# Editing a minibinder against BolA

The surface that this 93-residue minibinder covered on the cell division protein BolA was largely helical, with adjoining loops and a short stretch of strand. It presented a mixture of nonpolar, polar and charged side chains.

Target sequence: MSSPRVERIRIALQNAFSPQFLEVEDQSHLHAGHAGAATGRGHFHVRIVAQAFDGLSPIHRHRAVYAAVGDLMQTDIHALSMETRSPAEAASSAG

Starting binder: SEKERKFAKLHLKSKELFQASIYFPVDNGDKKNFKIVFKEFMKPETPEEYVKALQKVKKIIESVEPKPEFKKTKEKVIKDIESFIEKFKKLAQ

The predicted pose of the binder on its target:
């Protein structure tokens, strides 16, 4: 059962990208001793495969993900890392 | 182009700076500046534009009074901003 924060992030990314694959991992336990831990926001890693990334530079992929999570960057997320791939890229890796 | 590829590579290297720059104000009670800094990192399409954006971000970070546990964090964020300003200036030449 995923946390409410994970579910909010998942919903935002699902709505924005309709991804072929989406994994949102809560990594807050790996960072609990950091200076920002008292804020209550978490550390998350996103793995996402979406057609929208096809033809986008790494810069624009990152910006699209940050835009999709939007205000969650202020309320729920302390740190966000990501792996972004197009379906074509994901298929090449699977072969 | 080569300049565009170098810009994309340098932008990727700045992702930790981006997150440090948007969260430092929030963690120190200055939530209004979160959206301003966020936007400044989303706007630039060229190294020249990134230099201008980072100079504005630096001024914002400098204006934030840090809680004691974030004093060293403030110093590091400012130093990192200055480092990336110089890297983007070189790429702009």
């Amino acid at each position: 059962m995923s946390s409410p924060r994970v579910e909010r992030i998942r919903i935002a990314l699902q709505n924005a990208f309709s991804p072929q694959f989406l994994e949102v991992e809560d990594q807050s336990h790996l960072h609990a001793g950091h200076a920002g831990a008292a804020t209550g926001r978490g550390h998350f890693h996103v793995r996402i495969v979406a057609q929208a990334f096809d033809g986008l530079s790494p810069i624009h992929r990152h910006r699209a993900v940050y835009a999709a999570v939007g205000d969650l960057m202020q309320t729920d997320i302390h740190a966000l890392s990501m792996e972004t791939r197009s379906p074509a890229e994901a298929a090449s890796s699977a072969g | 182009s080569e300049k565009e590829r170098k810009f994309a590579k340098l932008h990727l290297k700045s992702k930790e700076l981006f997150q440090a720059s948007i969260y430092f104000p929030v963690d120190n009670g200055d939530k209004k500046n979160f959206k301003i800094v966020f936007k400044e990192f989303m706007k630039p399409e060229t190294p020249e534009e990134y230099v201008k954006a980072l100079q504005k971000v630096k001024k914002i970070i400098e204006s934030v009074e840090p809680k004691p546990e974030f004093k060293k964090t403030k110093e590091k964020v400012i130093k990192d901003i200055e480092s990336f300003i110089e890297k983007f200036k070189k790429l702009a030449q």

All structures were computed, and every verdict on binding was a prediction from a modeled interface, with nothing measured. At each step, a script edited the running best, initially the starting binder. Residues belong to the binder unless identified as BolA's.

## Step 1: I22E

Ile22 in helix 1 became glutamate. The starting binder had no reliable placement on BolA, so none of its residues had known contacts. The predicted effect was negative. A charge may have been a poor substitute for a branched hydrocarbon.

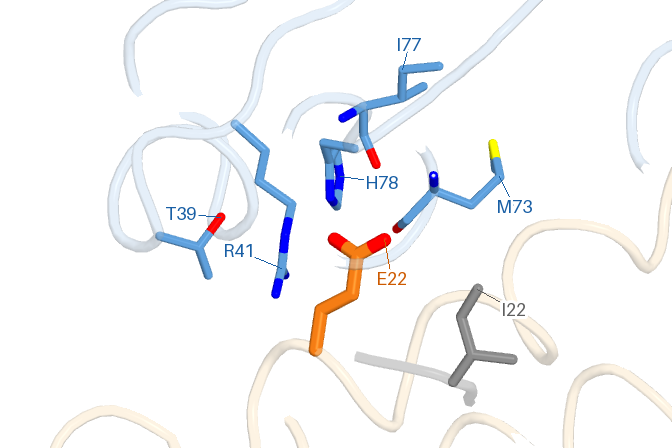
I22E near BolA's Arg41, Met73 and His78, with the old binder overlaid on the new pose, the old side chain gray, the new one orange and target residues blue. In every panel, a dashed line is a polar contact in that particular model; the description keeps to bonds found in a majority of the models.

## Step 2: K31Y

Tyrosine replaced Lys31 in helix 2. By the score, the variant was level with the running best. Its placement remained uncertain, and nothing suggested a preference between charge and ring here.

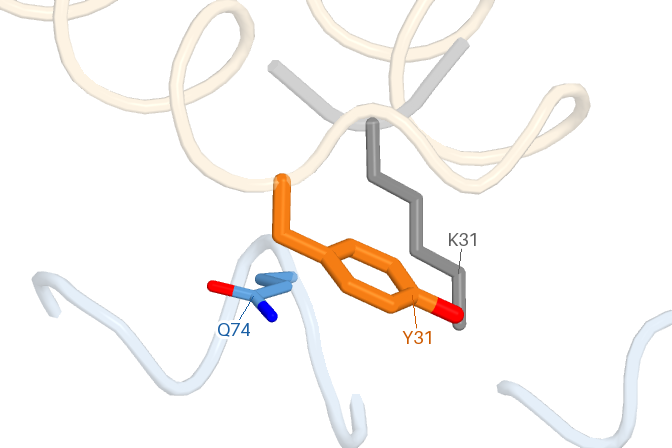
K31Y beside BolA's Gln74.

## Step 3: F18S

Phe18 in helix 1 was shortened to serine. This was predicted to destabilize the complex. No dependable contacts emerged, though the loss of a large nonpolar surface was a plausible cause.

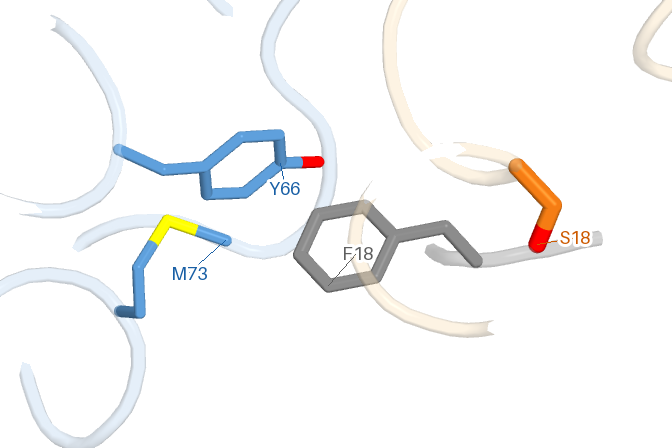
F18S with BolA's Tyr66 and Met73.

## Step 4: F41E

In helix 2, Phe41 gave way to glutamate. The variant was less likely to bind, by the model. Its pose was unresolved, so the cost could have arisen at the interface or within the binder's fold.

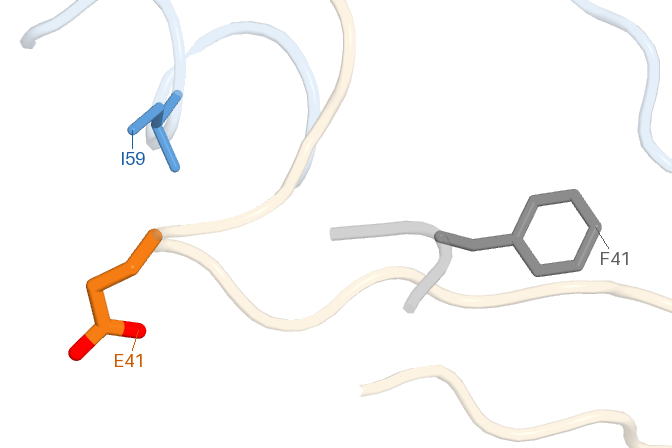
F41E near BolA's Ile59, with the old binder overlaid on the new pose.

## Step 5: K35M+M42R

Lys35 became methionine and Met42 became arginine, moving a positive charge along helix 2. Together, the edits were expected to hurt. No trustworthy pose explained why, and neither edit could be blamed individually.

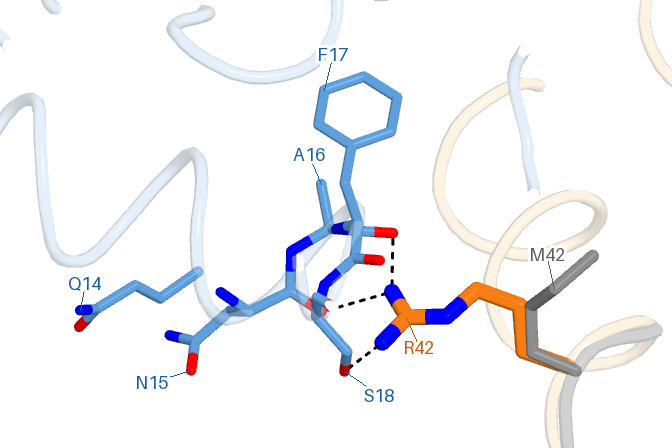
M42R near BolA's Gln14, Asn15 and Phe17, with the old binder superimposed on the new pose.

## Step 6: F34R

Arginine took the place of Phe34 in helix 2. The result was inferior by the score. A long, positive side chain may have suited this position poorly, but there were no reliable contacts to check.

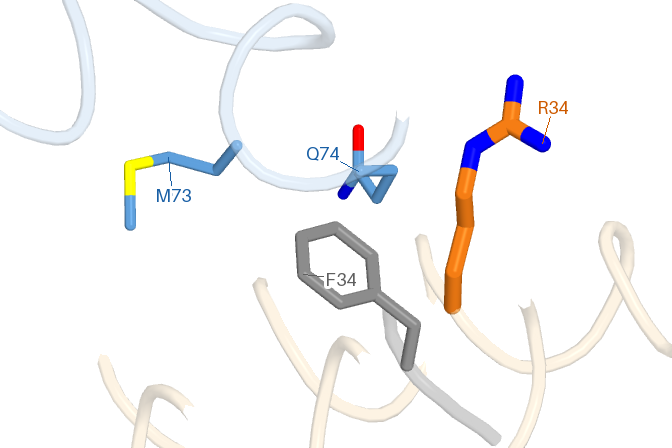
F34R beside BolA's Met73 and Gln74.

## Step 7: F38S

Phe38, a turn further along helix 2, became serine. The model rated binding less likely. The pose stayed uncertain, although removing the ring could have cost nonpolar packing.

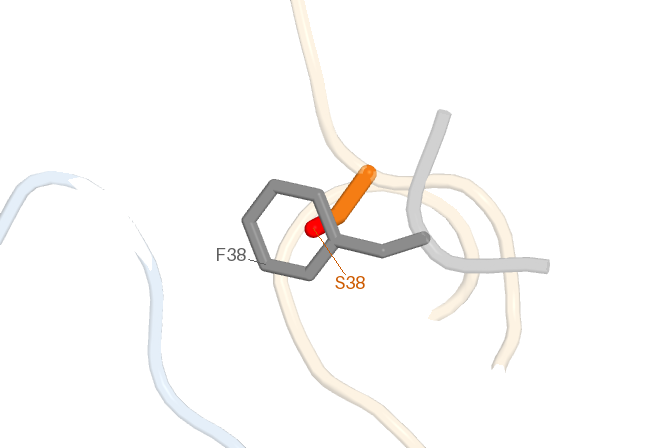
F38S, with the old binder overlaid on the new pose and no BolA residue near enough to draw.

## Step 8: F18Q

Phe18 was exchanged for glutamine. The predicted effect was negative, again without a settled pose. Since both a small and a longer polar residue fell short, this position probably favored a hydrophobic side chain.

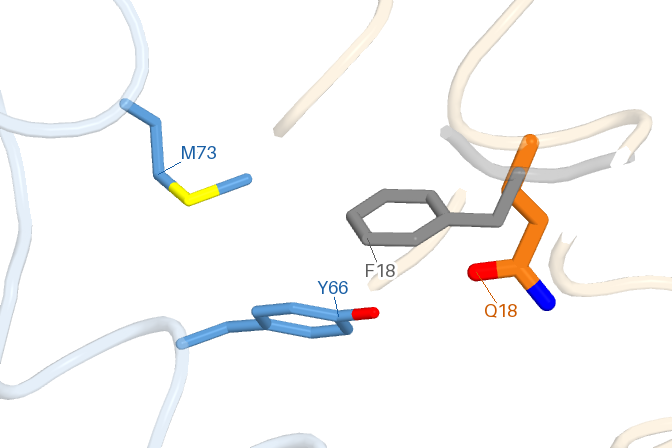
F18Q with BolA's Tyr66 and Met73.

## Step 9: K15M

Lys15 in helix 1 became methionine. The edit was predicted to stabilize the complex, and the variant became the running best.

The binder now had a well-defined pose, with Met15 against BolA's Tyr66. Methionine is long and flexible like lysine but uncharged, which probably made it easier to bury beside the aromatic ring.

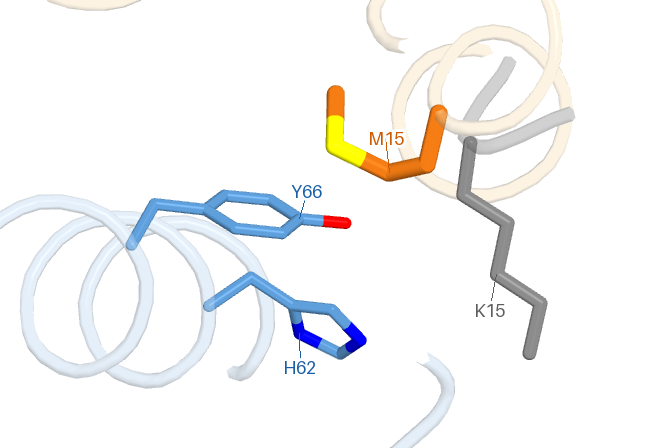
K15M with BolA's His62 and Tyr66.

## Step 10: L12F

Leu12 in helix 1, which rested on BolA's Pro58 and His62, became phenylalanine. Predicted binding was essentially unchanged, and the edit was not kept.

The ring touched the same residues. Elsewhere, Val26 gained contact with BolA's Gln74, while Gln19 lost a hydrogen bond to the backbone of BolA's Leu80, perhaps an even trade.

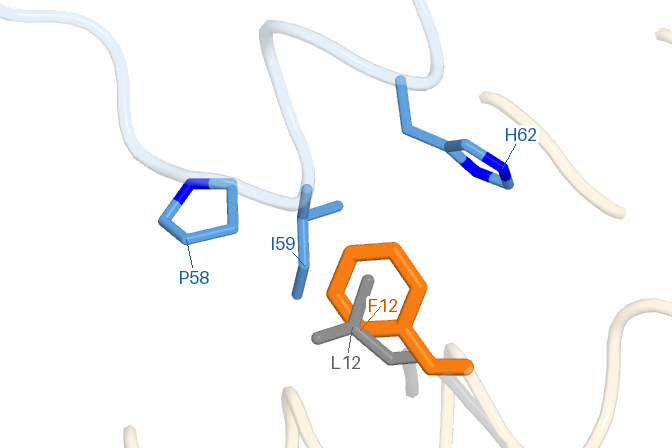
L12F beside BolA's Pro58, Ile59 and His62.

## Step 11: I22N+Y23N

Neighbors in helix 1 both became asparagine. Ile22 had leaned on BolA's Met73, while Tyr23 had covered BolA's Met73, Ile77 and His78 and hydrogen-bonded to that isoleucine's backbone. The predicted effect was neutral, leaving the running best in place.

The binder shifted, with Asn22 only grazing BolA's Gln74 and Asn23 grazing BolA's Arg41. Phe18 left BolA's Tyr66, and Asp27 lost its salt bridge to BolA's Arg41. These thinner contacts did not explain the tie.

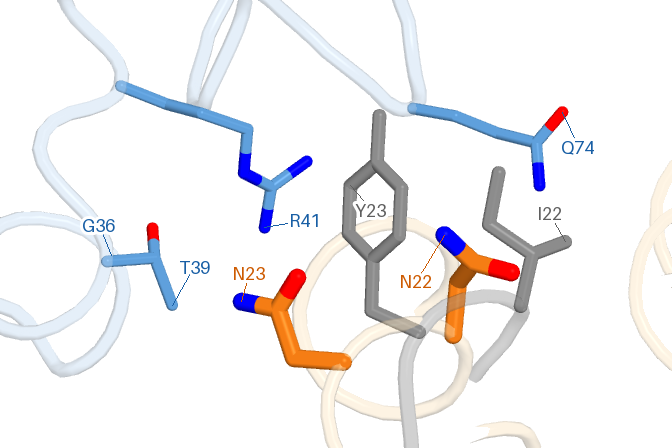
I22N+Y23N near BolA's Thr39, Arg41 and Gln74, with the old binder overlaid on the new pose.

## Step 12: F41D+K43N

Phe41 and Lys43 in helix 2, each in light contact with BolA's Arg63, became aspartate and asparagine. The variant was far less likely to bind, by the model.

It no longer had a reliable placement. Both new residues are poor helix formers, and the lost ring may have supported the fold, but the separate effects were unknown.

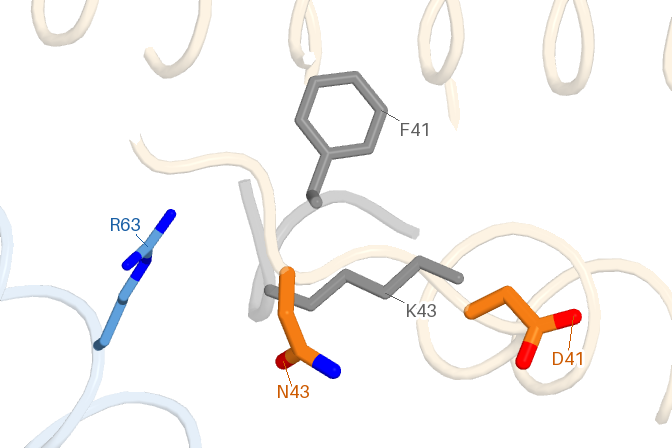
F41D+K43N near BolA's Arg63, with the variant superimposed on the earlier design's pose.

## Step 13: Y23N

Tyr23, lying against BolA's Met73, Ile77 and His78, became asparagine while Ile22 stayed. The predicted effect was strongly positive, and Y23N joined K15M in the running best.

Asn23 hydrogen-bonded to BolA's Arg41 and nestled against BolA's His78, bonding to both its side chain and its backbone. Val26, Phe34 and Phe38 gained contacts with BolA's Gln74, Asp71 and Ala67, respectively. A compact amide, able to donate and accept hydrogen bonds, probably matched this polar spot and let the helices settle closer. Step 11 differed only in also carrying I22N, implying that the benefit depended on what occupied position 22.

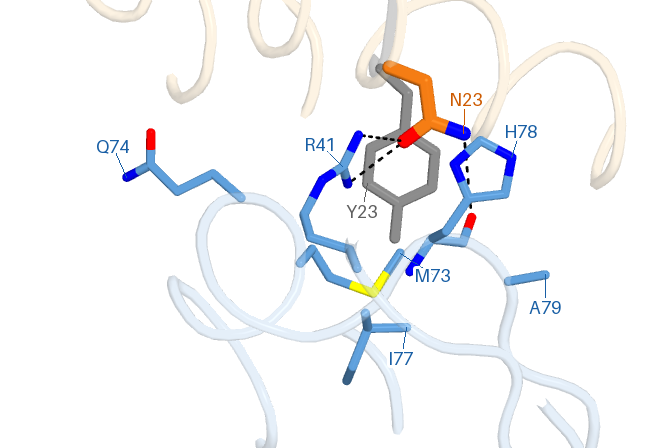
Y23N among BolA's Arg41, Met73, Ile77 and His78.

## Step 14: D27T+F41R

Asp27 in helix 1, salt-bridged to BolA's Arg41, became threonine, and Phe41, brushing BolA's Arg63, became arginine. The pair was predicted to destabilize the complex severely.

The pose became uncertain. Threonine could not preserve the salt bridge, and the new arginine might have repelled BolA's Arg63 or disturbed the fold. Every variant that replaced Phe41 had fared worse, whichever charge it introduced, hinting that the ring itself mattered.

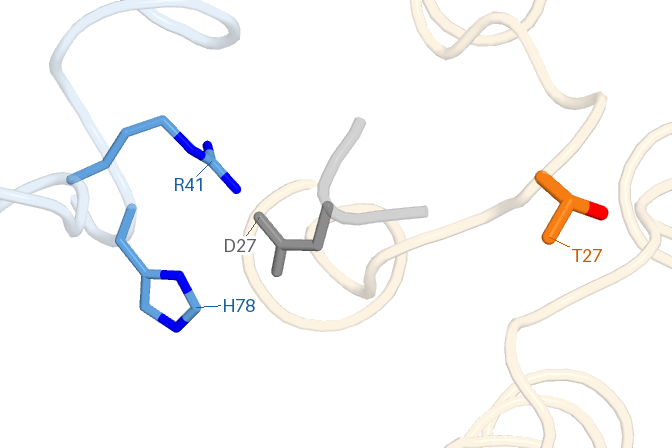
D27T near BolA's Arg41 and His78, with the variant overlaid on the earlier design's pose.

## Step 15: L12R

Leu12, then touching BolA's His62, was changed to arginine. This was expected neither to help nor to hurt, so leucine stayed.

Arg12 found no lasting partner. Ile22 gained contact with BolA's Met73, while Phe34 lost contact with BolA's Asp71. Packing at position 12 apparently contributed little.

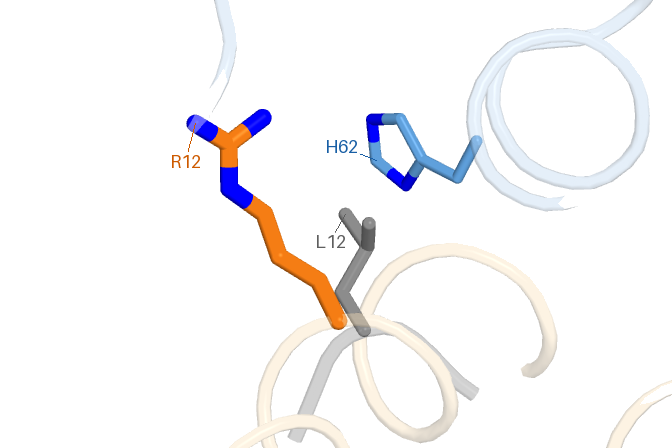
L12R beside BolA's His62.

## Step 16: H11E+F34S

His11 in helix 1, which lay against BolA's Ile59, became glutamate. Phe34, which spanned BolA's Asp71, Met73 and Gln74, became serine. The variant was superior by the score, and both edits entered the running best.

Glu11 still touched BolA's Ile59, and Ser34 both touched and hydrogen-bonded to BolA's Gln74. Met15 and Ile22 gained packing with BolA's Ile59 and Met73, respectively. Meanwhile, Phe38 left BolA's Ala67, and the Met42 backbone lost a hydrogen bond to BolA's Arg63. A small hydroxyl may have suited this polar patch better than bulky phenylalanine or arginine, but neither edit was tested alone.

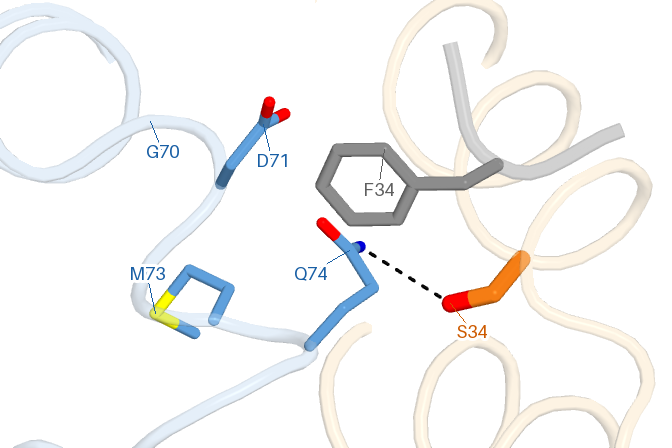
F34S with BolA's Asp71, Met73 and Gln74.

## Step 17: L12V

Valine replaced Leu12, which sat against BolA's Pro58 and His62. Binding was about as likely as before, by the model, and the running best stood.

The shorter side chain only skimmed BolA's Pro58, Ile59 and His62, further suggesting that little depended on this position.

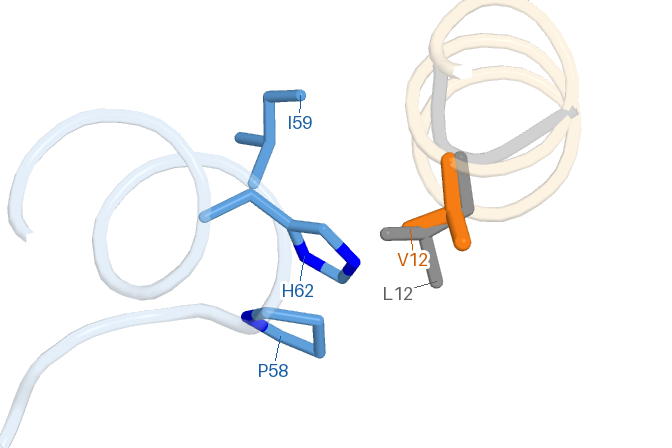
L12V near BolA's Pro58, Ile59 and His62.

## Step 18: P44Y

Pro44, a loop residue whose backbone hydrogen-bonded to BolA's Arg63, became tyrosine. The edit was expected to hurt.

Tyr44 kept that bond and added packing and further hydrogen bonding with the same arginine. However, Tyr50 and the Phe41 backbone lost their bonds to it, and Met15 lost contact with BolA's Tyr66. Proline's rigidity may have organized a network worth more than the new contacts.

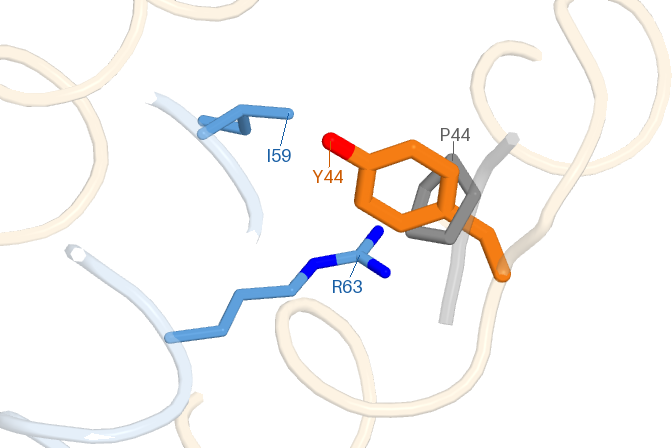
P44Y with BolA's Ile59 and Arg63.

## Step 19: M42E

Met42 in helix 2, tucked against BolA's Arg63 and Tyr66, became glutamate. By the score, the variant was far inferior.

The binder moved, and Glu42 made no consistent contact. Although an acid can pair with arginine, this spot probably needed nonpolar packing, a reading also compatible with the M42R pair in step 5.

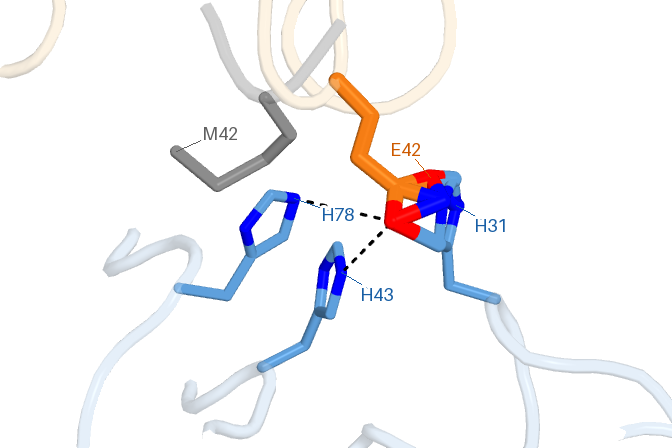
M42E near BolA's His31, His43 and His78, with the old binder overlaid on the new pose.

## The best design: H11E+K15M+Y23N+F34S

The variant from step 16 ranked highest. By the model, it was far more likely to bind than the starting binder and had a well-defined interface.

Final sequence: SEKERKFAKLELKSMELFQASINFPVDNGDKKNSKIVFKEFMKPETPEEYVKALQKVKKIIESVEPKPEFKKTKEKVIKDIESFIEKFKKLAQ

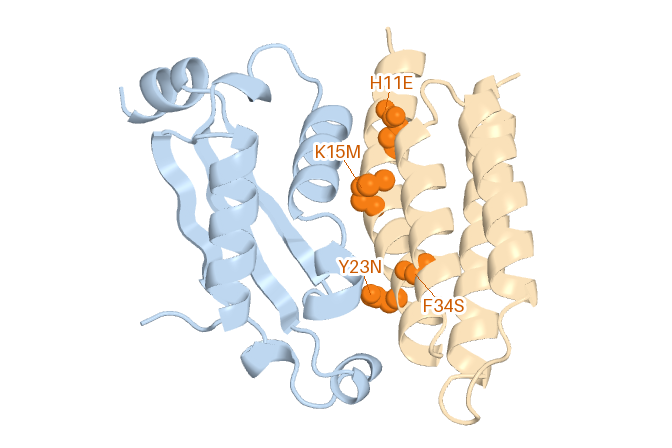
The final complex, with BolA pale blue, the binder pale orange and side chains that differ from the start as orange spheres.

## What BolA wants from a binder

The predictions favored a hydrophobic center over BolA's Tyr66 and Met73, supplied by methionines at 15 and 42, phenylalanines at 18 and 38, and isoleucine at 22. Variants with polar or charged residues at these positions ranked below their nonpolar counterparts.

Around that center, they favored short polar side chains: Asn23 bonding to BolA's Arg41 and His78, and Asp27 pairing with the same arginine. Ser34, facing BolA's Gln74, was favored together with Glu11. The final model also linked Gln19 to BolA's Tyr66 and Leu80, and Lys35 to BolA's Asp71. BolA's Arg63 was held by Glu45, Tyr50 and the backbones of Phe41 and Pro44.

Position 12 tolerated varied side chains without predicted gain. The predictions argued against charge at 41 or 42, arginine at 34, tyrosine at 23, and trading the loop's proline for a tyrosine whose added contacts came at the expense of its neighbors' bonds.